A binder for this site on the NlpC/P60 domain-containing protein from Halarcobacter anaerophilus faces a mixed chemical problem. The surface is built largely from loops, where aromatic and aliphatic side chains lie among lysines and other polar groups. Covering the greasy parts must not leave the polar ones stranded without water or a partner.

Target sequence: MDFYNKWKGVKYKFGGDDRKGIDCSAFTQKVFKEKFDLDIPRTTRTQVKIGTTVKKSELELGDLIFFKTGRVDRHVGIYIGEGKFMHASIKGVKVTKLNKPFYKKAYWTSKRVIDQNPPYIASTTGI

Starting minibinder, 66 residues: QMTYEELLRLISSLFLQEVEDEEDEEEIEKRYKKFMRLFKKRGFTKKTTNDEFNEILNEAWEELEQ

Structure prediction before any mutation:
């Protein structure tokens, strides 16, 4: 939870990538860099192309979750267990339930990037 | 630089992401119209830059939530 406490409430900023303001795909980049030492693409539309597709019923800690939030608009967050995901929202960086009606309807797909390599997932708290 | 139309779509997307479960369509529309009025009050126009948009977005949201 140290990672979440560091970022909790950071304001949304289109194109932002720091604690003064961050967007959804830059936030997932920060999580992957800090927790997994991995670089992932900058935008939601490129992030959705990486990793292996995961069924919603098989989500695990660290999976990327993608939403269609409008006709052309997309959103991304990271699964943290218990039906919850962490993301940059207009209310700030926060945790949201996947079964919230809007996100349940907007759900698109999920991607697993880290499954095969992390020898130490159990110590990565706060994802 | 995002176009005016792209900015309008992003506003809608960000707003809808935080609609409360109990709000019906009429309540959602009233709050969205209020949100757009707050954008206009703060100078949002077809000429608004991305930097200006980001400032307006956060200020408008904070006022909407008070």

All structures here are computed, so every effect on binding is a prediction rather than a measurement. Mutations are made in the binder, and each trial is compared with the current best design, called the template. They carry forward only if they improve on it.

## Trial 1

Q: Do L10→Y, L16→E, L57→F and E62→D compromise recognition of the target? The three leucines touch target F14, F102 and I90, respectively, and E62 forms a salt bridge with target K11.

A: Yes, predicted recognition is severely compromised, and no reliable bound structure emerges. Placing a charge beside target F102 may contribute, as may crowding by the larger rings.

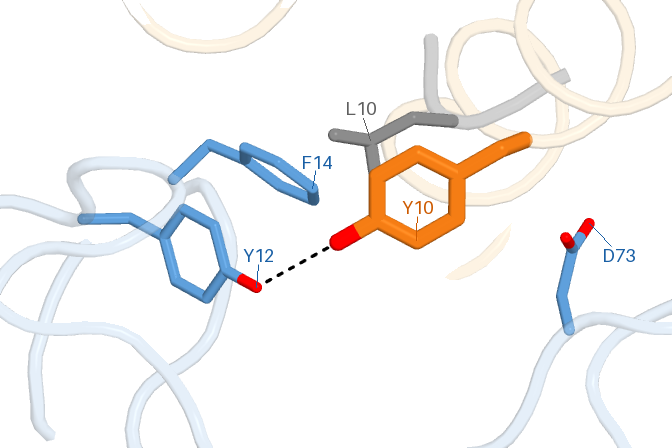
L10→Y near target Y12, F14 and D73, with the old side chain gray, the new one orange and target residues blue. Each close-up shows one of several predicted models, with close polar atoms joined by dashes; the discussion ignores those that don't recur across predictions.

## Trial 2

Q: What impact do M2→L, R9→S, E52→Q and N58→Q have on binding strength? Loop residue M2 touches target F14, and R9 in helix 1 lies against target V72, close to target R71. In helix 3, E52 has no lasting contact, while N58 touches target K11 and hydrogen-bonds to the backbone of target Y12.

A: Predicted binding strength increases, and all four mutations enter the template. S9 hydrogen-bonds to target D73, L2 and Q58 keep their predecessors' contacts, and Q52 still has no steady partner. Binder V19 loses a backbone hydrogen bond to target K100. Trading repulsion between arginines for a hydrogen bond is a plausible benefit, though no mutation is tested alone.

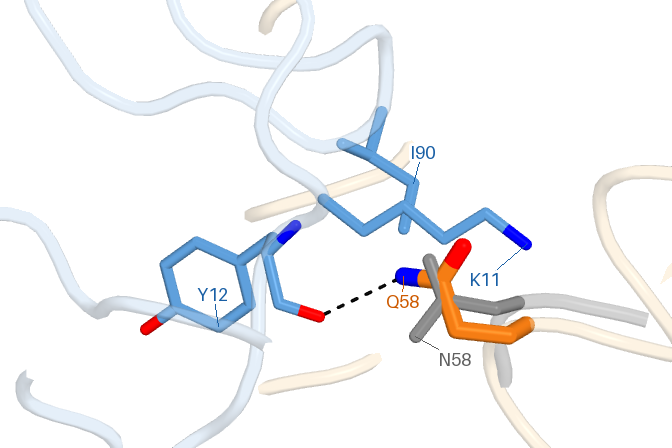
N58→Q beside target K11, Y12 and I90.

## Trial 3

Q: Would I regret ordering L16→I, E18→D, N54→V and Q58→R? In helix 1, L16 touches target F102, while E18 hydrogen-bonds to target S89 and pairs with target K94. N54 and Q58 hydrogen-bond to the target backbone at F14 and Y12.

A: Probably; predicted binding gets much worse, with no dependable placement on the target. Aspartate may be too short to reach the partners of E18, and valine has no side-chain amide to offer the backbone.

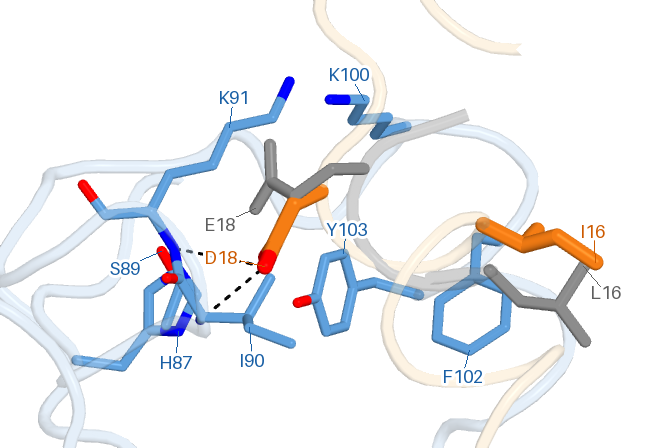
E18→D and L16→I near target S89, I90, K91 and F102.

## Trial 4

Q: How do L2→W, E6→K, E18→K and E62→I affect affinity? L2 touches target F14, and E6 grazes target D73. E18 and E62 form salt bridges with target K94 and K11.

A: Predicted affinity decreases sharply, and the bound arrangement is uncertain. A likely cost is that two target lysines lose their acidic partners, with one facing a like charge instead.

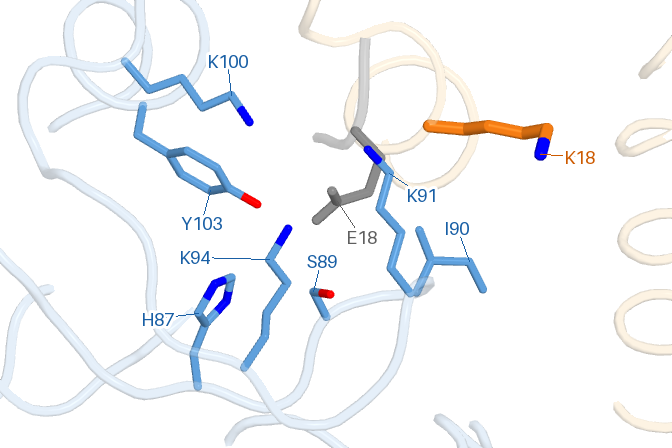
E18→K near target S89, K91 and K94.

## Trial 5

Q: Do L2→H, S13→Q, L16→V and E65→H bring a gain in affinity? The leucines meet target F14 and F102. S13, in helix 1, hydrogen-bonds to target T69 and touches target D73, while E65 brushes target K91.

A: No, they greatly reduce modelled affinity, leaving no trustworthy complex. Glutamine may crowd the space that serine fills, and replacing the leucines may leave the target's rings less well covered.

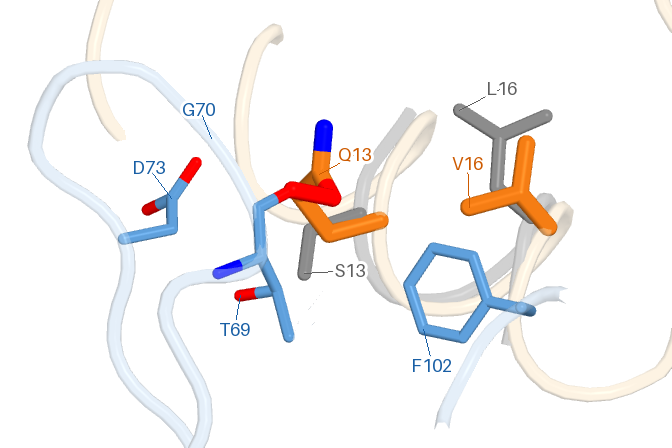
S13→Q and L16→V beside target T69, D73 and F102.

## Trial 6

Q: Are E6→N, S13→K, N54→V and Q58→W neutral for binding? E6 lightly contacts target D73, S13 hydrogen-bonds to target T69, and N54 and Q58 engage the target backbone at F14 and Y12.

A: No, they are predicted to be highly detrimental, and the binder's position is unresolved. Removing both amides from helix 3 could release its hold on that target loop.

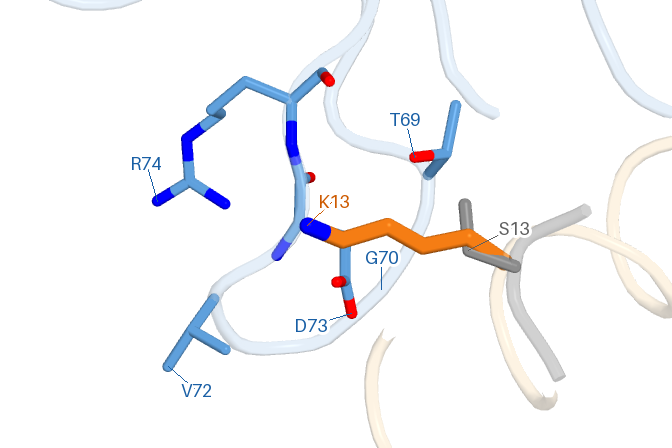
S13→K, laid onto the template's pose, near target T69, D73 and R74.

## Trial 7

Q: Do L10→A, L14→V, L16→F and E65→P compromise recognition? These helix 1 leucines rest against target F14, Y12 and F102, respectively, and E65 just reaches target K91.

A: Yes, computed recognition suffers badly, with no convincing docked structure. Alanine and valine probably leave gaps against the aromatic rings, while proline may fray the end of helix 3.

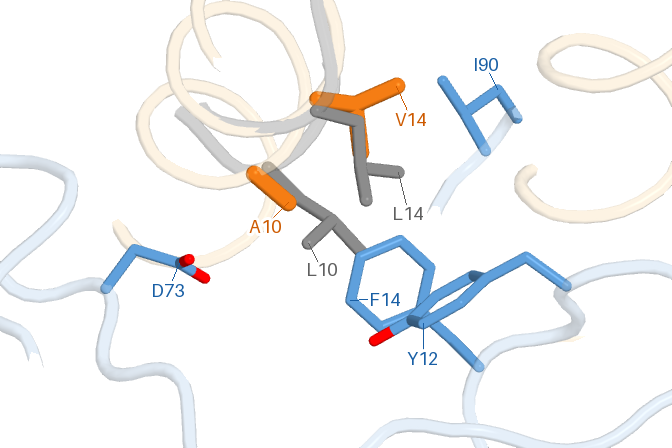
L10→A and L14→V facing target Y12, F14 and I90.

## Trial 8

Q: What impact do L2→M, K30→R, F35→L and Q58→N have on binding strength? L2 touches target F14, and Q58 contacts target K11 and Y12. K30 and F35, in helix 2, have no persistent target partner.

A: Predicted binding strength decreases greatly, and the complex cannot be modelled reliably. The contacts do not explain this, since M2 and N58 both engage the target in the starting design. An indirect effect through helix 2 is possible.

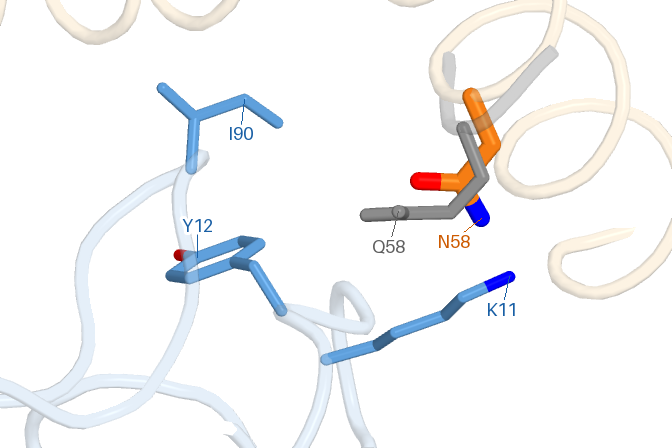
Q58→N beside target K11, Y12 and I90.

## Trial 9

Q: Would I regret ordering L10→K, S13→K, L16→M and W61→M? The leucines touch target F14 and F102, S13 meets target T69 and D73, and W61 in helix 3 covers target I90 and K91.

A: Probably; binding is expected to get much worse. Both new lysines form salt bridges with target D73, M16 still meets target F102, and binder E5 and E6 pair with target R71 and R45. However, the binder shifts: S9 loses its hydrogen bond, Q17 leaves target T69 and H75, and M61 touches only target I90. The new salt bridges apparently fail to repay the altered fit.

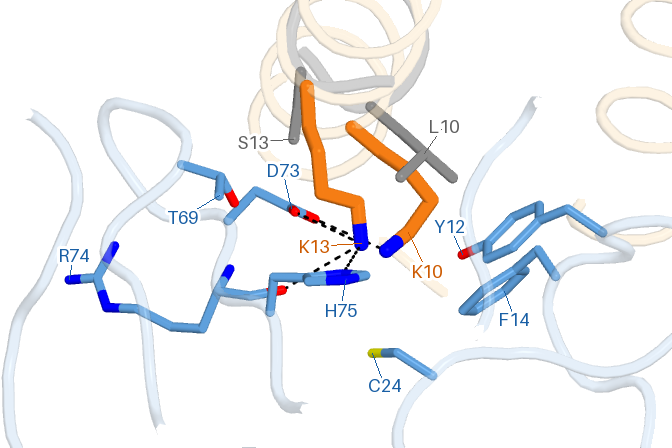
S13→K and L10→K near target F14, T69, D73 and H75.

## Trial 10

Q: How do S9→W, E18→Y, D21→M and W61→V affect affinity? S9 hydrogen-bonds to target D73, E18 engages target S89 and K94, loop residue D21 touches target P101, and W61 lies over target I90 and K91.

A: Computed affinity falls steeply, without a credible binding geometry. Tyrosine cannot replace the salt bridge of E18, and valine probably covers too little of the surface beneath W61.

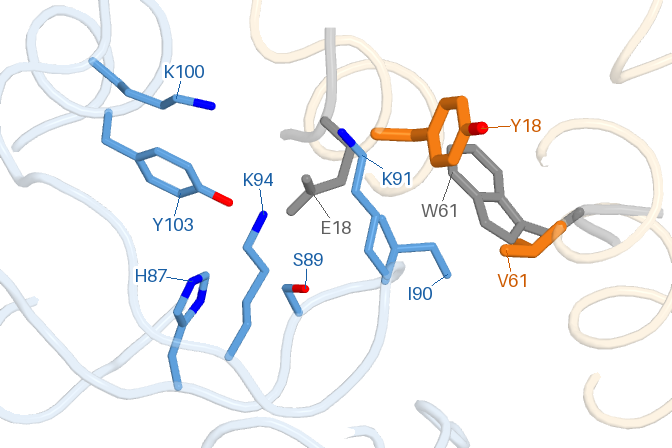
E18→Y and W61→V around target S89, I90, K91 and K94.

## Trial 11

Q: Do E18→K, V19→N, Q58→S and E62→Y bring a gain in affinity? The glutamates pair with target K94 and K11, loop residue V19 skims target K100, and Q58 hydrogen-bonds to the backbone of target Y12.

A: No, predicted affinity is much lower, and no clear binding mode appears. Removing two acids and adding a lysine likely suits this lysine-rich surface poorly.

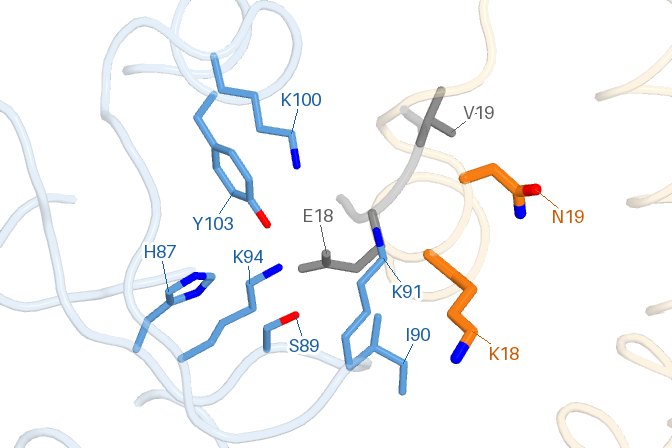
E18→K and V19→N near target K91, K94 and K100.

## Trial 12

Q: Are E6→N, L16→Y, Q17→T and E18→Y, all in helix 1, neutral for binding? E6 grazes target D73, L16 touches target F102, and E18 pairs with target K94. Q17 nestles among target T69, H75, F102 and Y103, hydrogen-bonding to the last.

A: No, the modelled effect is strongly detrimental, and the interface is left undefined. Short, branched threonine may miss the partners of Q17, while the neighbouring position loses its charge.

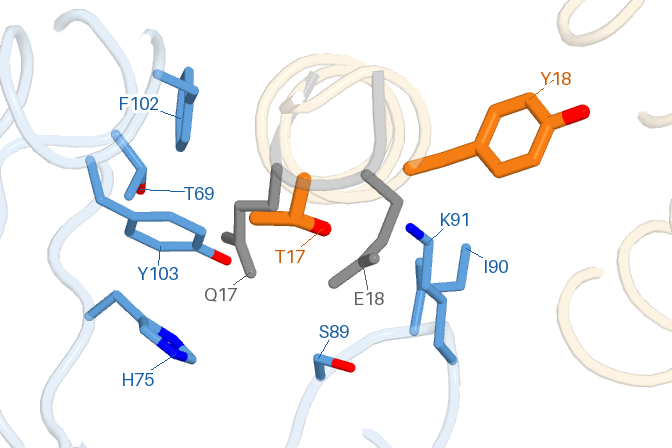
Q17→T and E18→Y among target T69, H75, S89 and Y103.

## Trial 13

Q: Do Q17→N, E18→K, D21→V and Q58→Y compromise recognition? Q17 hydrogen-bonds to target Y103, E18 pairs with target K94, D21 touches target P101, and Q58 engages the backbone of target Y12.

A: Yes, predicted recognition is far poorer, with no well-supported complex. Asparagine keeps the amide but shortens its reach, which may compound the charge reversal at position 18.

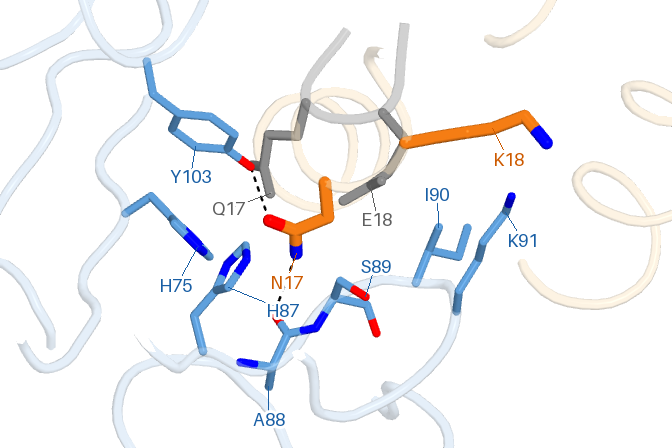
Q17→N and E18→K near target H75, S89, K91 and Y103.

## Trial 14

Q: What impact do Q17→H, E18→N, L57→F and E62→K have on binding strength? Q17 hydrogen-bonds to target Y103, L57 in helix 3 touches target I90, and the glutamates pair with target K94 and K11.

A: Expected binding strength drops sharply, and the binder cannot be placed with confidence. Losing both salt bridges is a plausible cause, although the new rings could also fit badly.

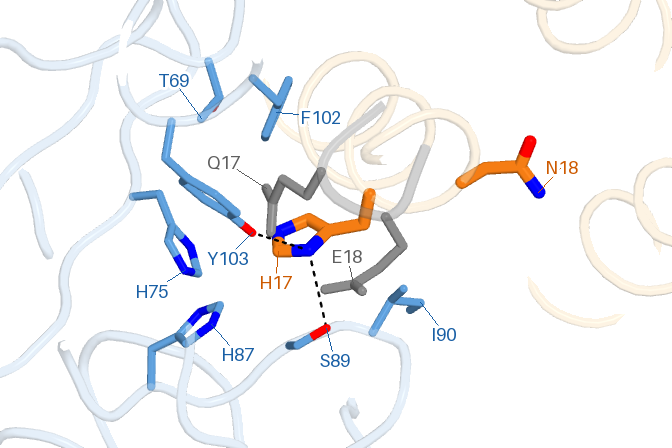
Q17→H and E18→N beside target H75, S89, I90 and Y103.

## Trial 15

Q: Would I regret ordering T3→S, E20→P, D24→T and W61→Y? Among the loop residues, T3 and D24 have no lasting target contact, while E20 forms a salt bridge with target K91. W61 covers target I90 and K91.

A: No, predicted binding improves, and all four mutations join the template. Y61 keeps the contacts of tryptophan, P20 gives up the salt bridge and brushes target K100, and S3 and T24 remain unengaged. Binder L14 now reaches target I90. Q17 leaves target T69 and H75 to touch target S89 and hydrogen-bond to the backbone of target I90, while S13 loses its hydrogen bond. Proline may stiffen the loop in favor of this seating, but its contribution is not isolated.

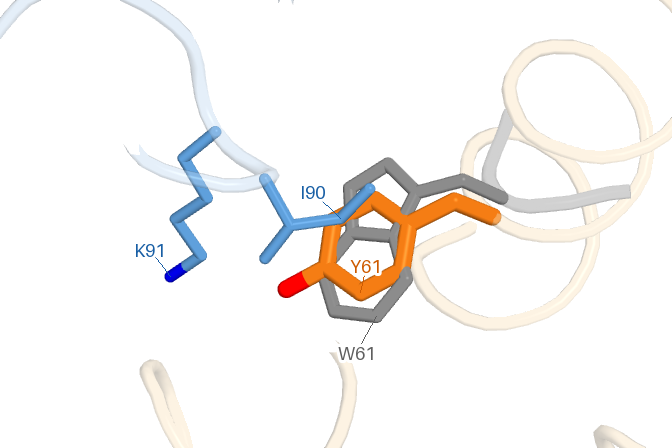
W61→Y against target I90 and K91.

## Trial 16

Q: How do L10→H, L57→I, Q58→I and Y61→D affect affinity? In the new template, L10 touches target F14, L57 meets target Y12 and I90, Q58 hydrogen-bonds to the backbone of target Y12, and Y61 covers target I90 and K91.

A: Modelled affinity decreases greatly, with no reliable structure to inspect. More polar side chains at positions 10 and 61 likely weaken the nonpolar contact, and isoleucine cannot supply the hydrogen bond of Q58.

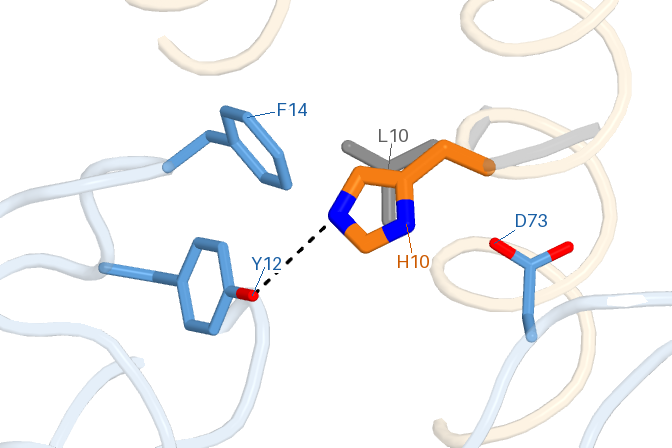
L10→H near target Y12, F14 and D73.

## Trial 17

Q: Do L10→Q, L14→F, E18→H and E65→A bring a gain in affinity? L10 touches target F14, and L14 lies against target Y12 and I90. E18 pairs with target K94, and E65 now pairs with target K91.

A: No, they reduce predicted affinity by a wide margin, and the docking is uncertain. Losing two acids probably hurts, and phenylalanine may overfill the space occupied by L14.

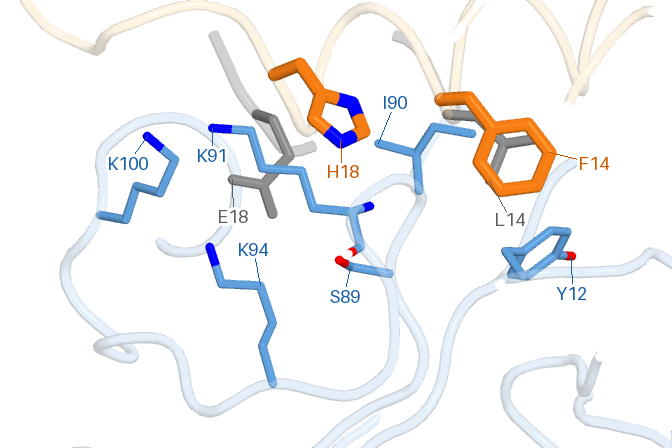
E18→H and L14→F, laid onto the template's pose, near target Y12, I90 and K94.

## Trial 18

Q: Are E6→V, D21→N, L57→F and E62→K neutral for binding? E6 skims target D73, and L57 touches target Y12 and I90. D21 and E62 form salt bridges with target K100 and K11.

A: No, they are computed to be very detrimental, and no convincing complex results. Stripping acidic partners from the target's lysines is again a likely cost, perhaps alongside crowding at position 57.

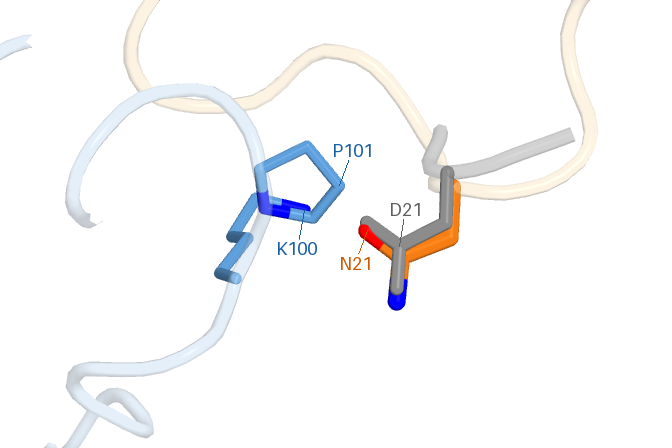
D21→N beside target K100 and P101.

## The resulting design

The best design is the template from trial 15, predicted to bind far better than the start. It carries M2→L, R9→S, E52→Q and N58→Q from trial 2, together with T3→S, E20→P, D24→T and W61→Y.

Final sequence: QLSYEELLSLISSLFLQEVPDEETEEEIEKRYKKFMRLFKKRGFTKKTTNDQFNEILQEAYEELEQ

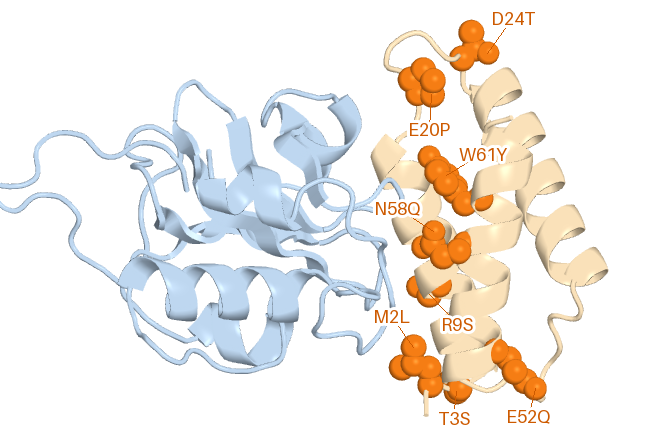
The whole final complex, with the target pale blue, the binder pale orange and side chains that differ from the start as orange spheres.

Because the mutations come in groups, preferences at single positions are inferences. For nonpolar contact, the predictions favor leucines at binder positions 2 and 10 against target F14, at 14 and 57 against target Y12 and I90, and at 16 against target F102. An aromatic ring at 61 covers target I90 and K91.

For polar contact, they favor small serines at 9 and 13 near target D73, and amides at 17, 54 and 58 that hydrogen-bond to the target backbone. Acids at 18, 21, 62 and 65 meet target K94, K100, K11 and K91, respectively, whereas the acid at 20 can be given up.

The predictions argue against replacing E18, since every set that does so fares much worse, even with aspartate. They also discourage long side chains at 13, positive charges facing the target's lysines, and shrinking the nonpolar contacts or making them polar. Extra salt bridges are not enough to improve predicted binding when the surrounding fit is disturbed.